Substitutions in an antibody against elongation factor 1-beta

The target was elongation factor 1-beta from a Candidatus Woesearchaeota archaeon.

Target sequence: MGKAYVIITLRIMPSSPEADLAHLQHHVDELVTKFAVKPGQFETKPFAFGLKALEVTFMMEESKGSTEPLEDDIKKIHDVENVEVTRIDRALG

Starting antibody Fv: VH: QVQLQQSGAELARPGASVKLSCKATGYLSNVFIMQWVKQRPGQGMEWIGAILLQFGLTRYTQKFKGKATLTADKSSSTAFMQLRSLASEDSAVYYCARIDYPSQGTVWEYWGQGTTLTVSS VL: QAVVTQESALTTSPGETVTLTCRSSTGAITDGHYANWVQEKPDHLFTGLIGGTSNRIPGVPARFSGSLIGDKAALTITGAQTEDEAIYFCALLNDGVTVFGGGTKLTVL

Structure prediction before any mutation:
């Protein structure tokens, strides 16, 4: 019986337009890499009023349960204002 | 479901200021845009400006800079619009409308019931 | 700043399919504009229908659909009903700033 996987995208909102997104991405990457089956894929997207969102897409084992522990750890990073799940898809594997 | 409750009708004299409110309730993300819109008969929808409430970031249509000031109270999920130096052309119905971003490429827009402002001459 | 243009009025009949369009003065409308469609019914009742080009807001009847057709955004009502008589506004978002169209008065006879 094979393992079941899900594809998750988190949208991470920095605290201001001036936040250092490269540092933020590095910190998030460390946390996601420990959580996911492989390193996440990152994208920076304009959001509103000059604020940019950092999005990370990764695959996790469905048996790992929820992303809440990862979200909580990301929220503790300096210059993170908000973390929300914006995509959940089942992966067939 | 998100619900927006706007403050009650206002009657004001020329030269006065008023402060309108818009309280959001229901399922609430901390990251959303609250926009304000003016509607007068025959004028269509005029976008006044918007606030990214959690961050206090604002934008205004040029016409409303100096006329409108947008603020917010994060703890109560309430947005405010102050209109100053009121004149007869400020008589209108004012709406707040909330934009949520529930998933990639998707927005959900919710509207308040409107607040009628009458500026007596 | 962009000017968003809509038909001023359209007339249809119950059961008919009608398409409202929305055009931007700055060029083709893309998914990045998050085209929104909002219905205004009498006594200032505003209800969001479509957000992000084609994404129906929860609770909106399935007869309402959104799309891009050529350079324009479109709202299609498949099987119009008498209660669909309303004014329909298109709105485009750019960096959190909204530009509204002039609205289309839809009459259902």
């Amino acid at each position: 019986m094979g393992k079941a996987y899900v594809i998750i995208t988190l949208r991470i909102m920095p605290s201001s337009p001036e936040a250092d997104l490269a540092h933020l991405q590095h910190h998030v990457d460390e946390l996601v890499t420990k959580f996911a089956v492989k390193p996440g894929q990152f994208e920076t997207k304009p959001f509103a009023f000059g604020l940019k969102a950092l999005e990370v897409t990764f695959m996790m084992e469905e048996s790992k349960g929820s992303t809440e522990p990862l979200e909580d750890d990301i929220k503790k990073i300096h210059d993170v204002e908000n973390v929300e799940v914006t995509r959940i898809d089942r992966a067939l594997g | 479901q998100v619900q927006l409750q706007q403050s009650g009708a206002e009657l004001a004299r020329p030269g006065a200021s008023v402060k309108l409110s818009c309280k959001a309730t229901g399922y609430l993300s901390n990251v959303f845009i609250m926009q304000w819109v003016k509607q007068r008969p025959g004028q269509g929808m005029e976008w006044i400006g918007a606030i990214l409430l959690q961050f206090g970031l604002t934008r205004y249509t040029q016409k409303f800079k100096g006329k409108a000031t947008l603020t917010a109270d994060k703890s109560s999920s309430t947005a405010f619009m102050q209109l100053r130096s009121l004149a007869s052309e400020d008589s209108a119905v004012y709406y707040c409308a909330r934009i949520d971003y529930p998933s990639q490429g998707t927005v959900w827009e919710y509207w308040g019931q409107g607040t009628t402002l009458t500026v007596s001459s | 700043q962009a000017v968003v243009t809509q038909e001023s009025a359209l007339t249809t009949s119950p059961g008919e399919t009608v398409t409202l369009t929305c055009r931007s003065s700055t060029g083709a409308i893309t998914d990045g504009h998050y085209a929104n469609w909002v219905q205004e019914k009498p006594d200032h009742l505003f209800t969001g229908l479509i957000g992000g080009t084609s994404n129906r807001i929860p609770g909106v009847p399935a007869r309402f659909s959104g799309s891009l057709i050529g350079d324009k955004a479109a709202l299609t009502i498949t099987g119009a009903q008498t209660e669909d008589e309303a004014i329909y506004f298109c709105a485009l978002l750019n960096d959190g700033v909204t530009v509204f169209g002039g609205g289309t008065k839809l009459t259902v006879l």

Every structure and binding outcome here came from prediction, and none from measurement.

The first variant put isoleucine in place of L:Gly96, and computed binding went down sharply from the starting design. (H: and L: mark the antibody's heavy and light chains, each numbered sequentially.) The glycine, in CDR-L3, had only grazed target Phe47, Ala48 and Phe49. With isoleucine, no reliable complex was predicted. A branched side chain may not have fitted so near the target, or the loop may have needed glycine's backbone freedom.

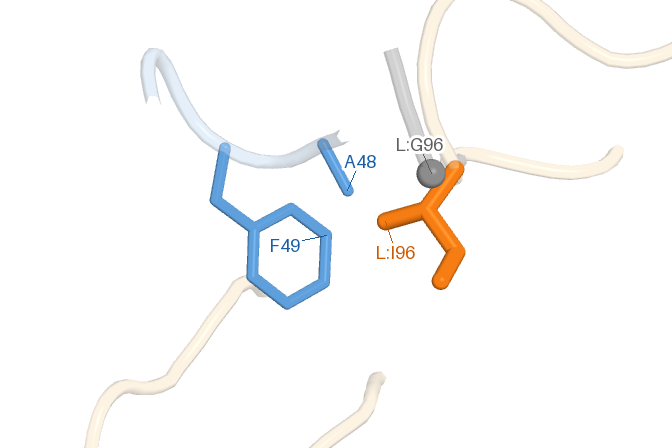
Isoleucine (orange) in place of L:Gly96 (gray), laid onto the earlier design's pose, with target Ala48 and Phe49 in blue. These views use one predicted model apiece and draw its polar contacts as dashes; only those that persist from model to model count as bonds in the text.

Methionine in place of H:Phe55, together with alanine in place of L:Gly96, was computed to be unfavorable. The methionine, in CDR-H2, kept the ring's contacts with target Ser15, Leu51 and Glu81, and the alanine rested against target Phe49. Among other shifts, H:Arg59 lost its hydrogen bond to the target Phe49 backbone, H:Val31 left target Met13, and H:Gln104 switched its hydrogen bond from target Glu55 to Lys45. These changes may have outweighed the added packing, though neither substitution could be singled out.

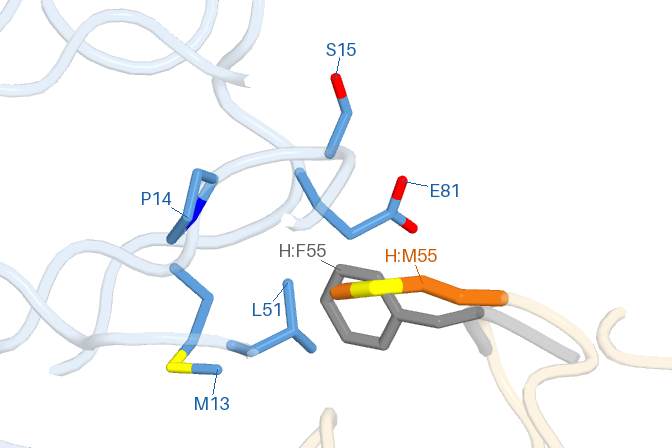
Methionine in place of H:Phe55, with target Met13, Ser15, Leu51 and Glu81.

With phenylalanine in place of H:Val31 and tryptophan in place of H:Tyr101, computed binding went down steeply. The CDR-H1 valine had nestled against target Met13, Phe47 and Asn82. The CDR-H3 tyrosine had also leaned on target Phe47, while its backbone hydrogen-bonded to target Arg11. The variant could not be placed with confidence, perhaps because both enlarged side chains crowded the same ring.

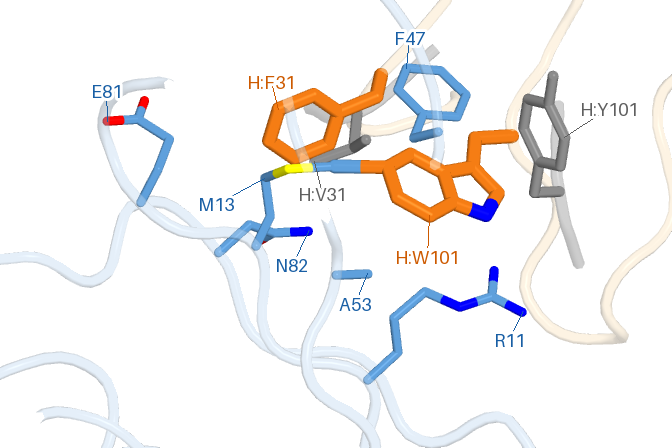
Phenylalanine in place of H:Val31 and tryptophan in place of H:Tyr101, with target Arg11, Met13, Phe47 and Asn82.

Phenylalanine in place of both H:Leu52 and H:Leu57 was computed to be highly unfavorable. In CDR-H2, the first leucine had lain against target Phe47 and Phe49, and the second against target Pro17 and Phe49. No dependable binding arrangement emerged. Aromatic rings suit such a nonpolar patch chemically, so their size or shape was the likelier problem.

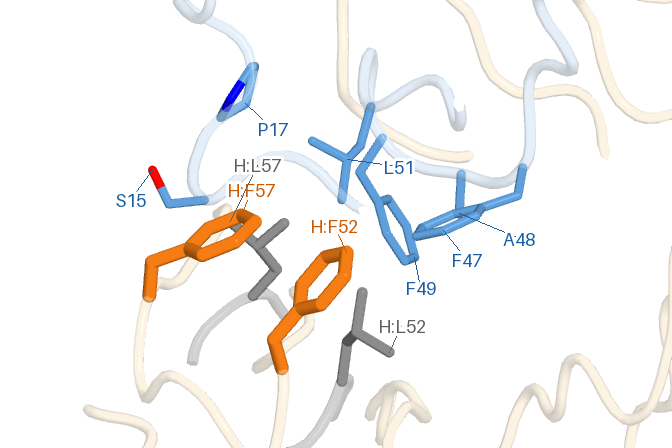
Phenylalanine in place of H:Leu52 and H:Leu57, with target Pro17, Phe47, Phe49 and Leu51.

The next variant carried histidine in place of H:Ile33 and isoleucine in place of H:Tyr101, and its computed binding went far down. H:Ile33, in CDR-H1, had only brushed target Ala48, whereas the tyrosine had engaged target Phe47 and Arg11. The new contacts were too uncertain to read. Either added polarity in CDR-H1 or the loss of a ring in CDR-H3 could have been responsible.

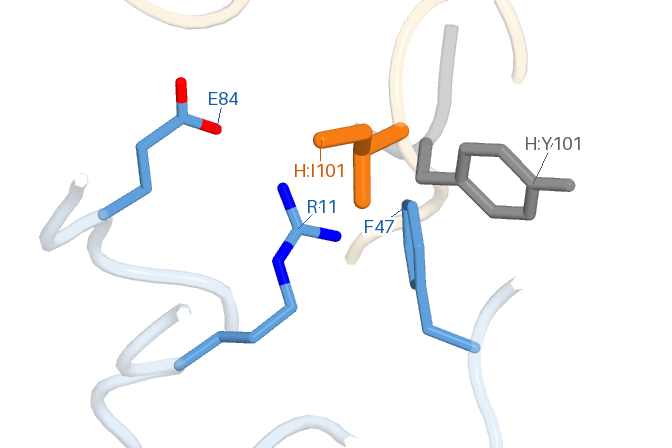
Isoleucine in place of H:Tyr101, laid onto the earlier design's pose, with target Arg11, Phe47 and Glu84.

Arginine in place of H:Ala50 was computed to be strongly unfavorable. This small CDR-H2 residue had sat just within reach of target Phe49, and the variant gave no trustworthy complex. A long, charged side chain needs room and access to water or a polar partner, which were probably scarce beside that ring.

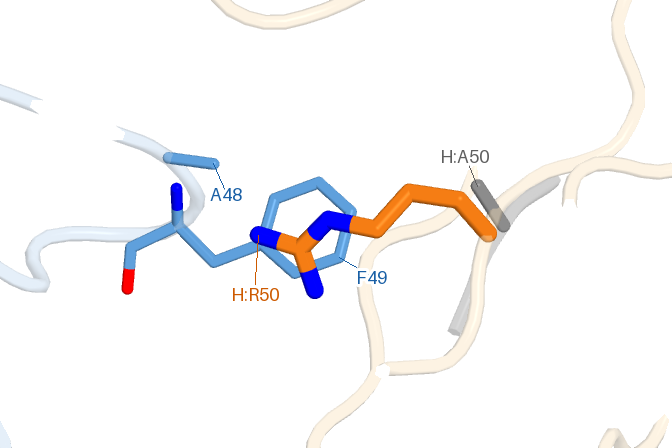
Arginine in place of H:Ala50, laid onto the earlier design's pose, with target Ala48 and Phe49.

Proline in place of H:Ile33 sent computed binding down by a large margin. The isoleucine's faint touch on target Ala48 hardly explained why the antibody's placement became uncertain. Proline restricts the backbone and lacks an amide hydrogen, so it may have distorted CDR-H1.

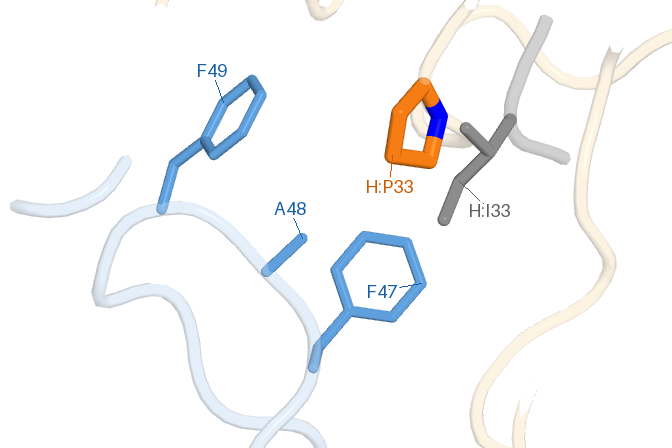
Proline in place of H:Ile33, with target Phe47, Ala48 and Phe49.

With phenylalanine in place of both H:Tyr101 and L:Asp95, computed binding went up, and this variant replaced the starting design as the running best. H:Phe101 kept the backbone hydrogen bond to target Arg11 and the contact with target Phe47, so neither required tyrosine's hydroxyl. In CDR-L3, the aspartate had touched target Ala48 and Phe49 and hydrogen-bonded to the backbone of target Phe49 and Gly50. L:Phe95 instead lay against target Pro46.

Elsewhere, H:Asn30 gained a hydrogen bond to target Asn82, H:Ala50 closed in on target Phe49, and H:Leu52 reached target Leu51. Broader nonpolar contact may have more than repaid the lost polar bonds, but the gain could be credited only to the pair.

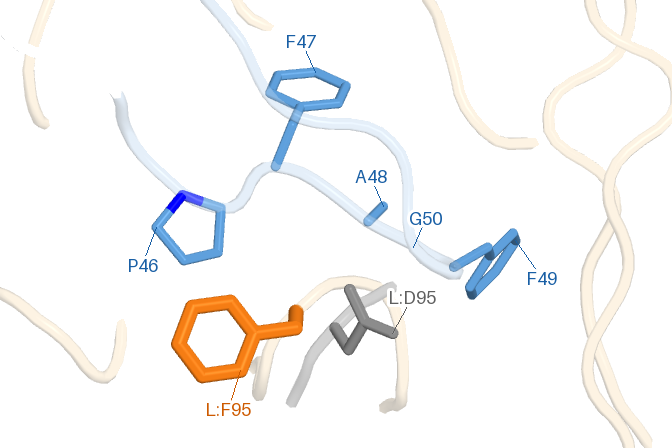
Phenylalanine in place of L:Asp95, with target Pro46, Phe47, Ala48, Phe49 and Gly50.

On this new background, threonine in place of H:Ser29 was computed to be very unfavorable. The CDR-H1 serine had hydrogen-bonded to target Glu84, which the threonine scarcely reached. The bond from H:Asn30 to target Asn82 and the contact of H:Val31 with target Met13 also disappeared. Threonine retains a hydroxyl, but its extra methyl may have turned that group away and shifted the loop.

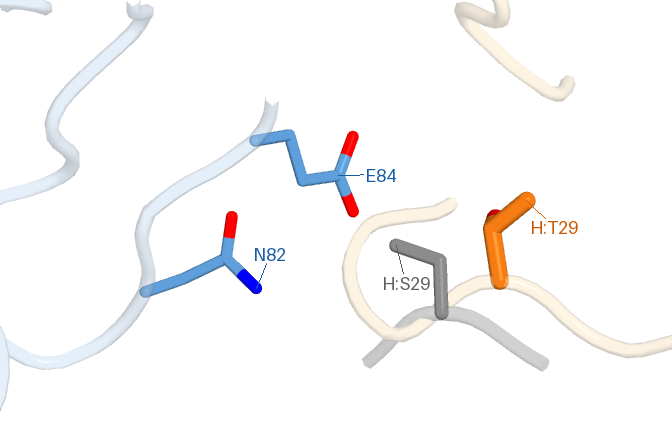
Threonine in place of H:Ser29, with target Asn82 and Glu84.

Glycine in place of H:Ser103 and serine in place of H:Gln104 together brought computed binding down sharply. In CDR-H3, H:Ser103 had rested on target Thr86. The glutamine had hydrogen-bonded to target Glu55, paired backbone to backbone with target Thr86, and touched target Arg87. Both replacements merely skimmed target Thr86, suggesting that shorter side chains, a looser loop, or both cost the hold on these strands.

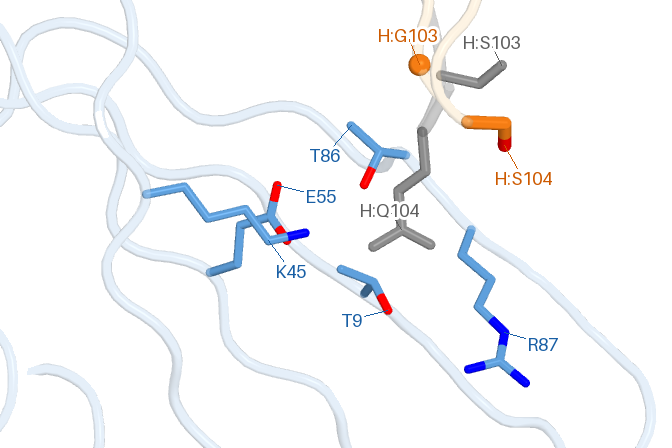
Glycine in place of H:Ser103 and serine in place of H:Gln104, with target Glu55, Thr86 and Arg87.

Leucine in place of L:Gly96 was computed to be strongly unfavorable. The glycine's light contact with target Phe47, Ala48 and Phe49 gave way to an unreliable complex, as it had with isoleucine. Since the two side chains branch differently, bulk or the loss of glycine's flexibility seemed a better explanation than any particular shape.

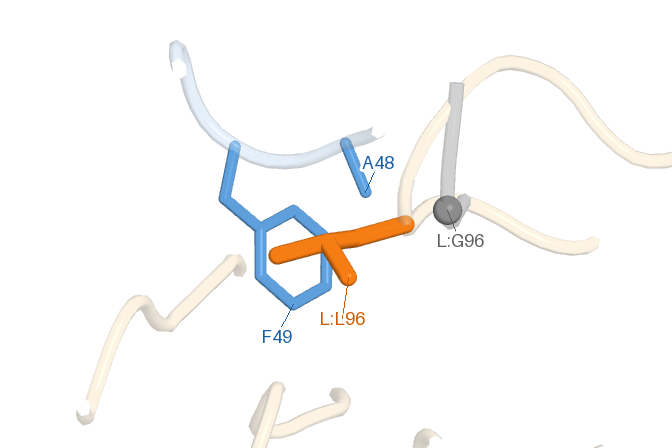
Leucine in place of L:Gly96, laid onto the earlier design's pose, with target Ala48 and Phe49.

When leucine stood in place of H:Phe55, computed binding went down a long way. In the running best, the ring had spanned target Met13, Ser15, Leu51 and Glu81, and leucine kept all but the methionine. Hydrogen bonds from H:Gln54 to target Glu81 and from H:Asn30 to target Asn82 were lost, and gains that included a salt bridge from H:Lys74 to target Glu81 did not compensate. The broad ring probably helped seat its neighbors.

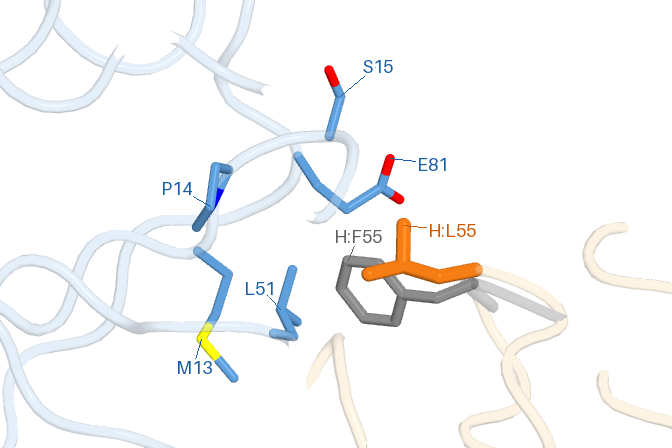
Leucine in place of H:Phe55, with target Met13, Ser15, Leu51 and Glu81.

Leucine in place of L:Phe95 was computed to be favorable, and the variant, still carrying H:Phe101, became the running best. Leucine lay against target Pro46 just as phenylalanine had, so the contacts did not explain the gain. A smaller aliphatic side chain may simply have fitted the proline ring more comfortably.

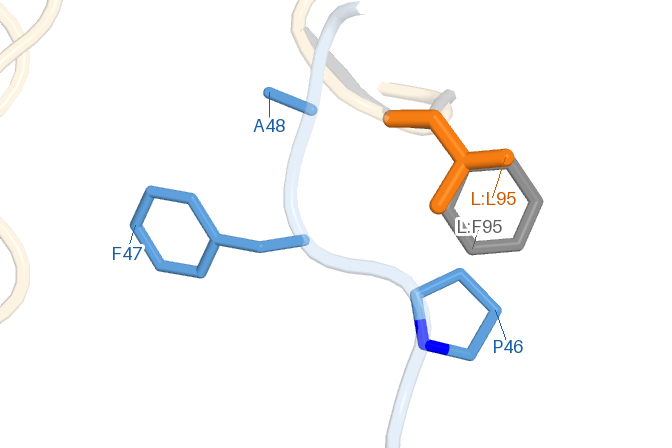
Leucine in place of L:Phe95, with target Pro46, Phe47 and Ala48.

With glycine in place of H:Leu52, computed binding went down heavily. The leucine had bridged target Phe47, Phe49 and Leu51, and without it the antibody found no convincing position. Removing the side chain probably left a cavity in the nonpolar center of the interface.

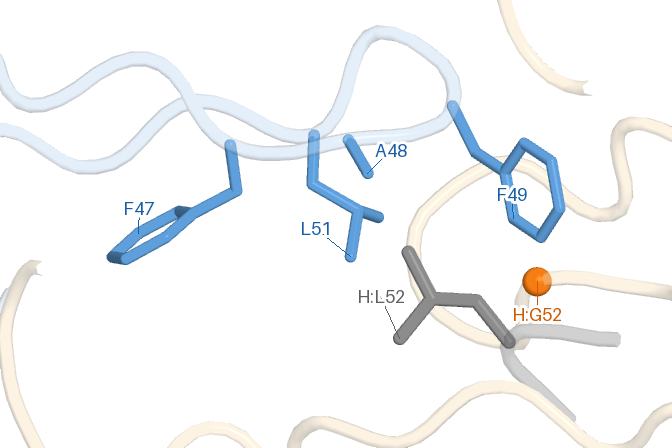
Glycine in place of H:Leu52, with target Phe47, Ala48, Phe49 and Leu51.

A variant with phenylalanine in place of H:Ile33 and tyrosine in place of H:Thr58 was computed to be highly unfavorable. The isoleucine had made glancing contact with target Ala48 and Phe49, and the CDR-H2 threonine with the latter. No reliable structure showed where the new rings went. One or both may have crowded the loops, since light contact need not mean spare room.

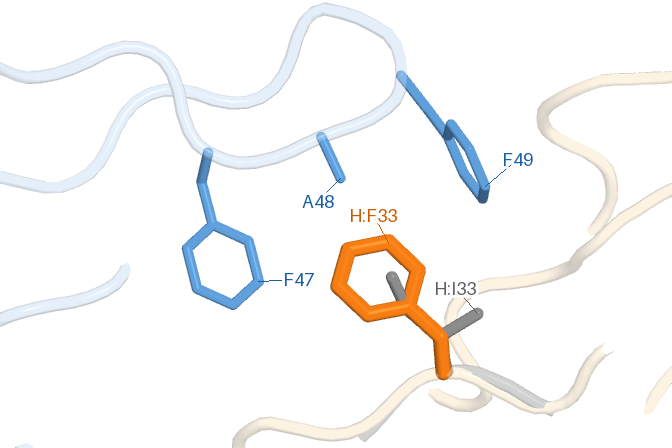
Phenylalanine in place of H:Ile33, laid onto the earlier design's pose, with target Phe47, Ala48 and Phe49.

Alanine in place of H:Val31 took computed binding far down. Valine had fitted against target Met13, Phe47 and Asn82, while alanine only brushed that area. H:Asn30 also lost its bond to target Asn82, and H:Gln104 its backbone bond to target Thr86. Valine's methyl groups apparently filled space that alanine could not.

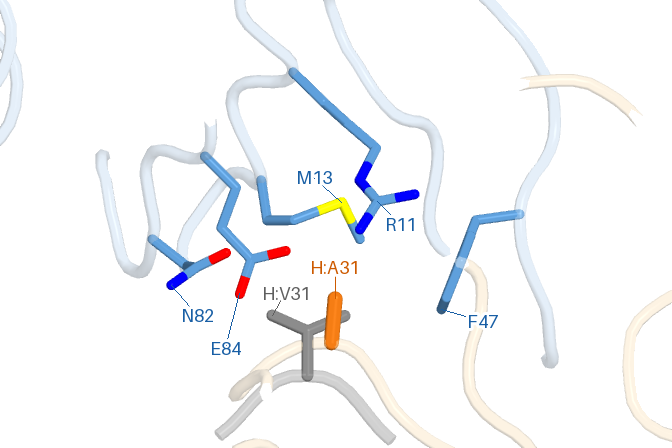
Alanine in place of H:Val31, with target Arg11, Met13, Phe47, Asn82 and Glu84.

Leucine in place of H:Gln104 was computed to be very unfavorable. The hydrogen bonds to target Glu55 and the target Thr86 backbone vanished, leaving faint contact with these residues and target Lys45. Farther away, H:Gln54 lost its hold on target Glu81. Leucine has roughly glutamine's bulk but no amide, which suggested that this charged patch needed a polar partner.

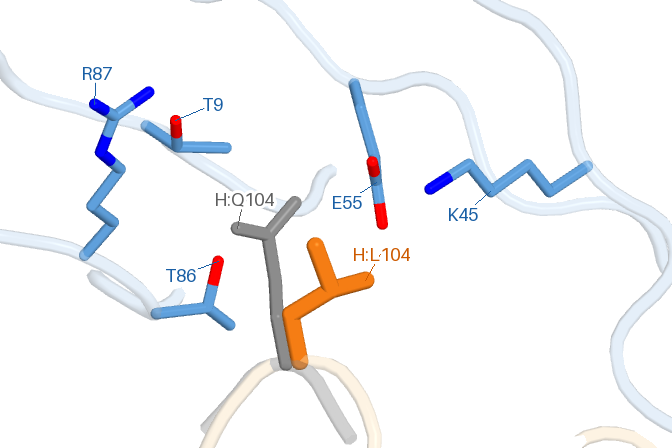
Leucine in place of H:Gln104, with target Lys45, Glu55, Thr86 and Arg87.

With phenylalanine in place of H:Trp108 and aspartate in place of L:Leu95, computed binding went down steeply. The leucine had covered target Pro46, while the CDR-H3 tryptophan had made no consistent target contact. The variant could not be placed reliably. Aspartate had allowed a defined complex in the starting design, hinting that the tryptophan supported the antibody's own structure, but the two effects were not separated.

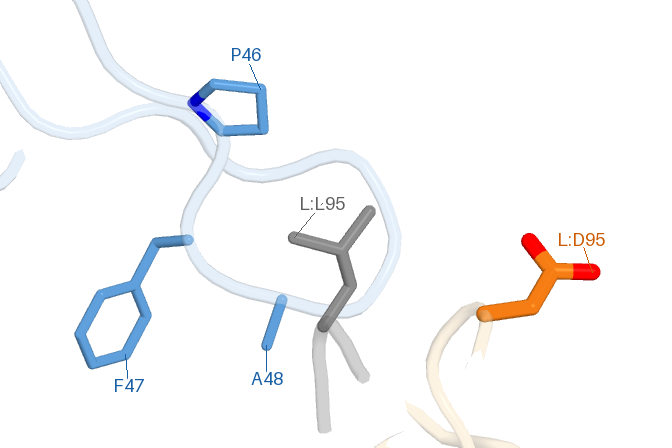
Aspartate in place of L:Leu95, laid onto the earlier design's pose, with target Pro46, Phe47 and Ala48.

The best design overall carried phenylalanine in place of H:Tyr101 and leucine in place of L:Asp95. Its computed binding was far above that of the start, and its interface was predicted with confidence.

Final antibody Fv: VH: QVQLQQSGAELARPGASVKLSCKATGYLSNVFIMQWVKQRPGQGMEWIGAILLQFGLTRYTQKFKGKATLTADKSSSTAFMQLRSLASEDSAVYYCARIDFPSQGTVWEYWGQGTTLTVSS VL: QAVVTQESALTTSPGETVTLTCRSSTGAITDGHYANWVQEKPDHLFTGLIGGTSNRIPGVPARFSGSLIGDKAALTITGAQTEDEAIYFCALLNLGVTVFGGGTKLTVL

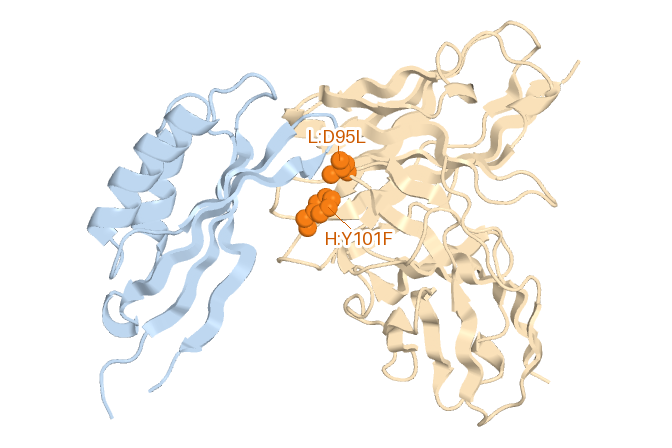
The whole final complex, with the target pale blue, the antibody pale orange, and side chains that differ from the start as orange spheres.

For this target, the predictions favored a closely fitted nonpolar surface around target Phe47, Phe49, Leu51 and Met13. It came from medium aliphatic side chains at H:Val31, H:Leu52 and H:Leu57, a small one at H:Ala50, and rings at H:Phe55 and H:Phe101, although the last was introduced only as part of a pair. Beside target Pro46, they preferred L:Leu95 to an aromatic ring.

Around that center, they favored hydrogen-bonding groups of suitable reach, most clearly H:Ser29 for target Glu84 and H:Gln104 for target Glu55. The best design also bonded H:Asn30 to target Asn82, H:Gln54 to target Glu81 and H:Arg59 to the target Phe49 backbone, though these positions were never varied.

The predictions argued against adding bulk at L:Gly96, putting arginine at H:Ala50 or proline at H:Ile33, shrinking H:Val31 or H:Leu52, and removing the ring of H:Phe55 or the amide of H:Gln104. On the weaker evidence of paired substitutions, they also favored keeping H:Trp108 and avoiding larger aromatic side chains in the heavy-chain loops around target Phe47 and Phe49.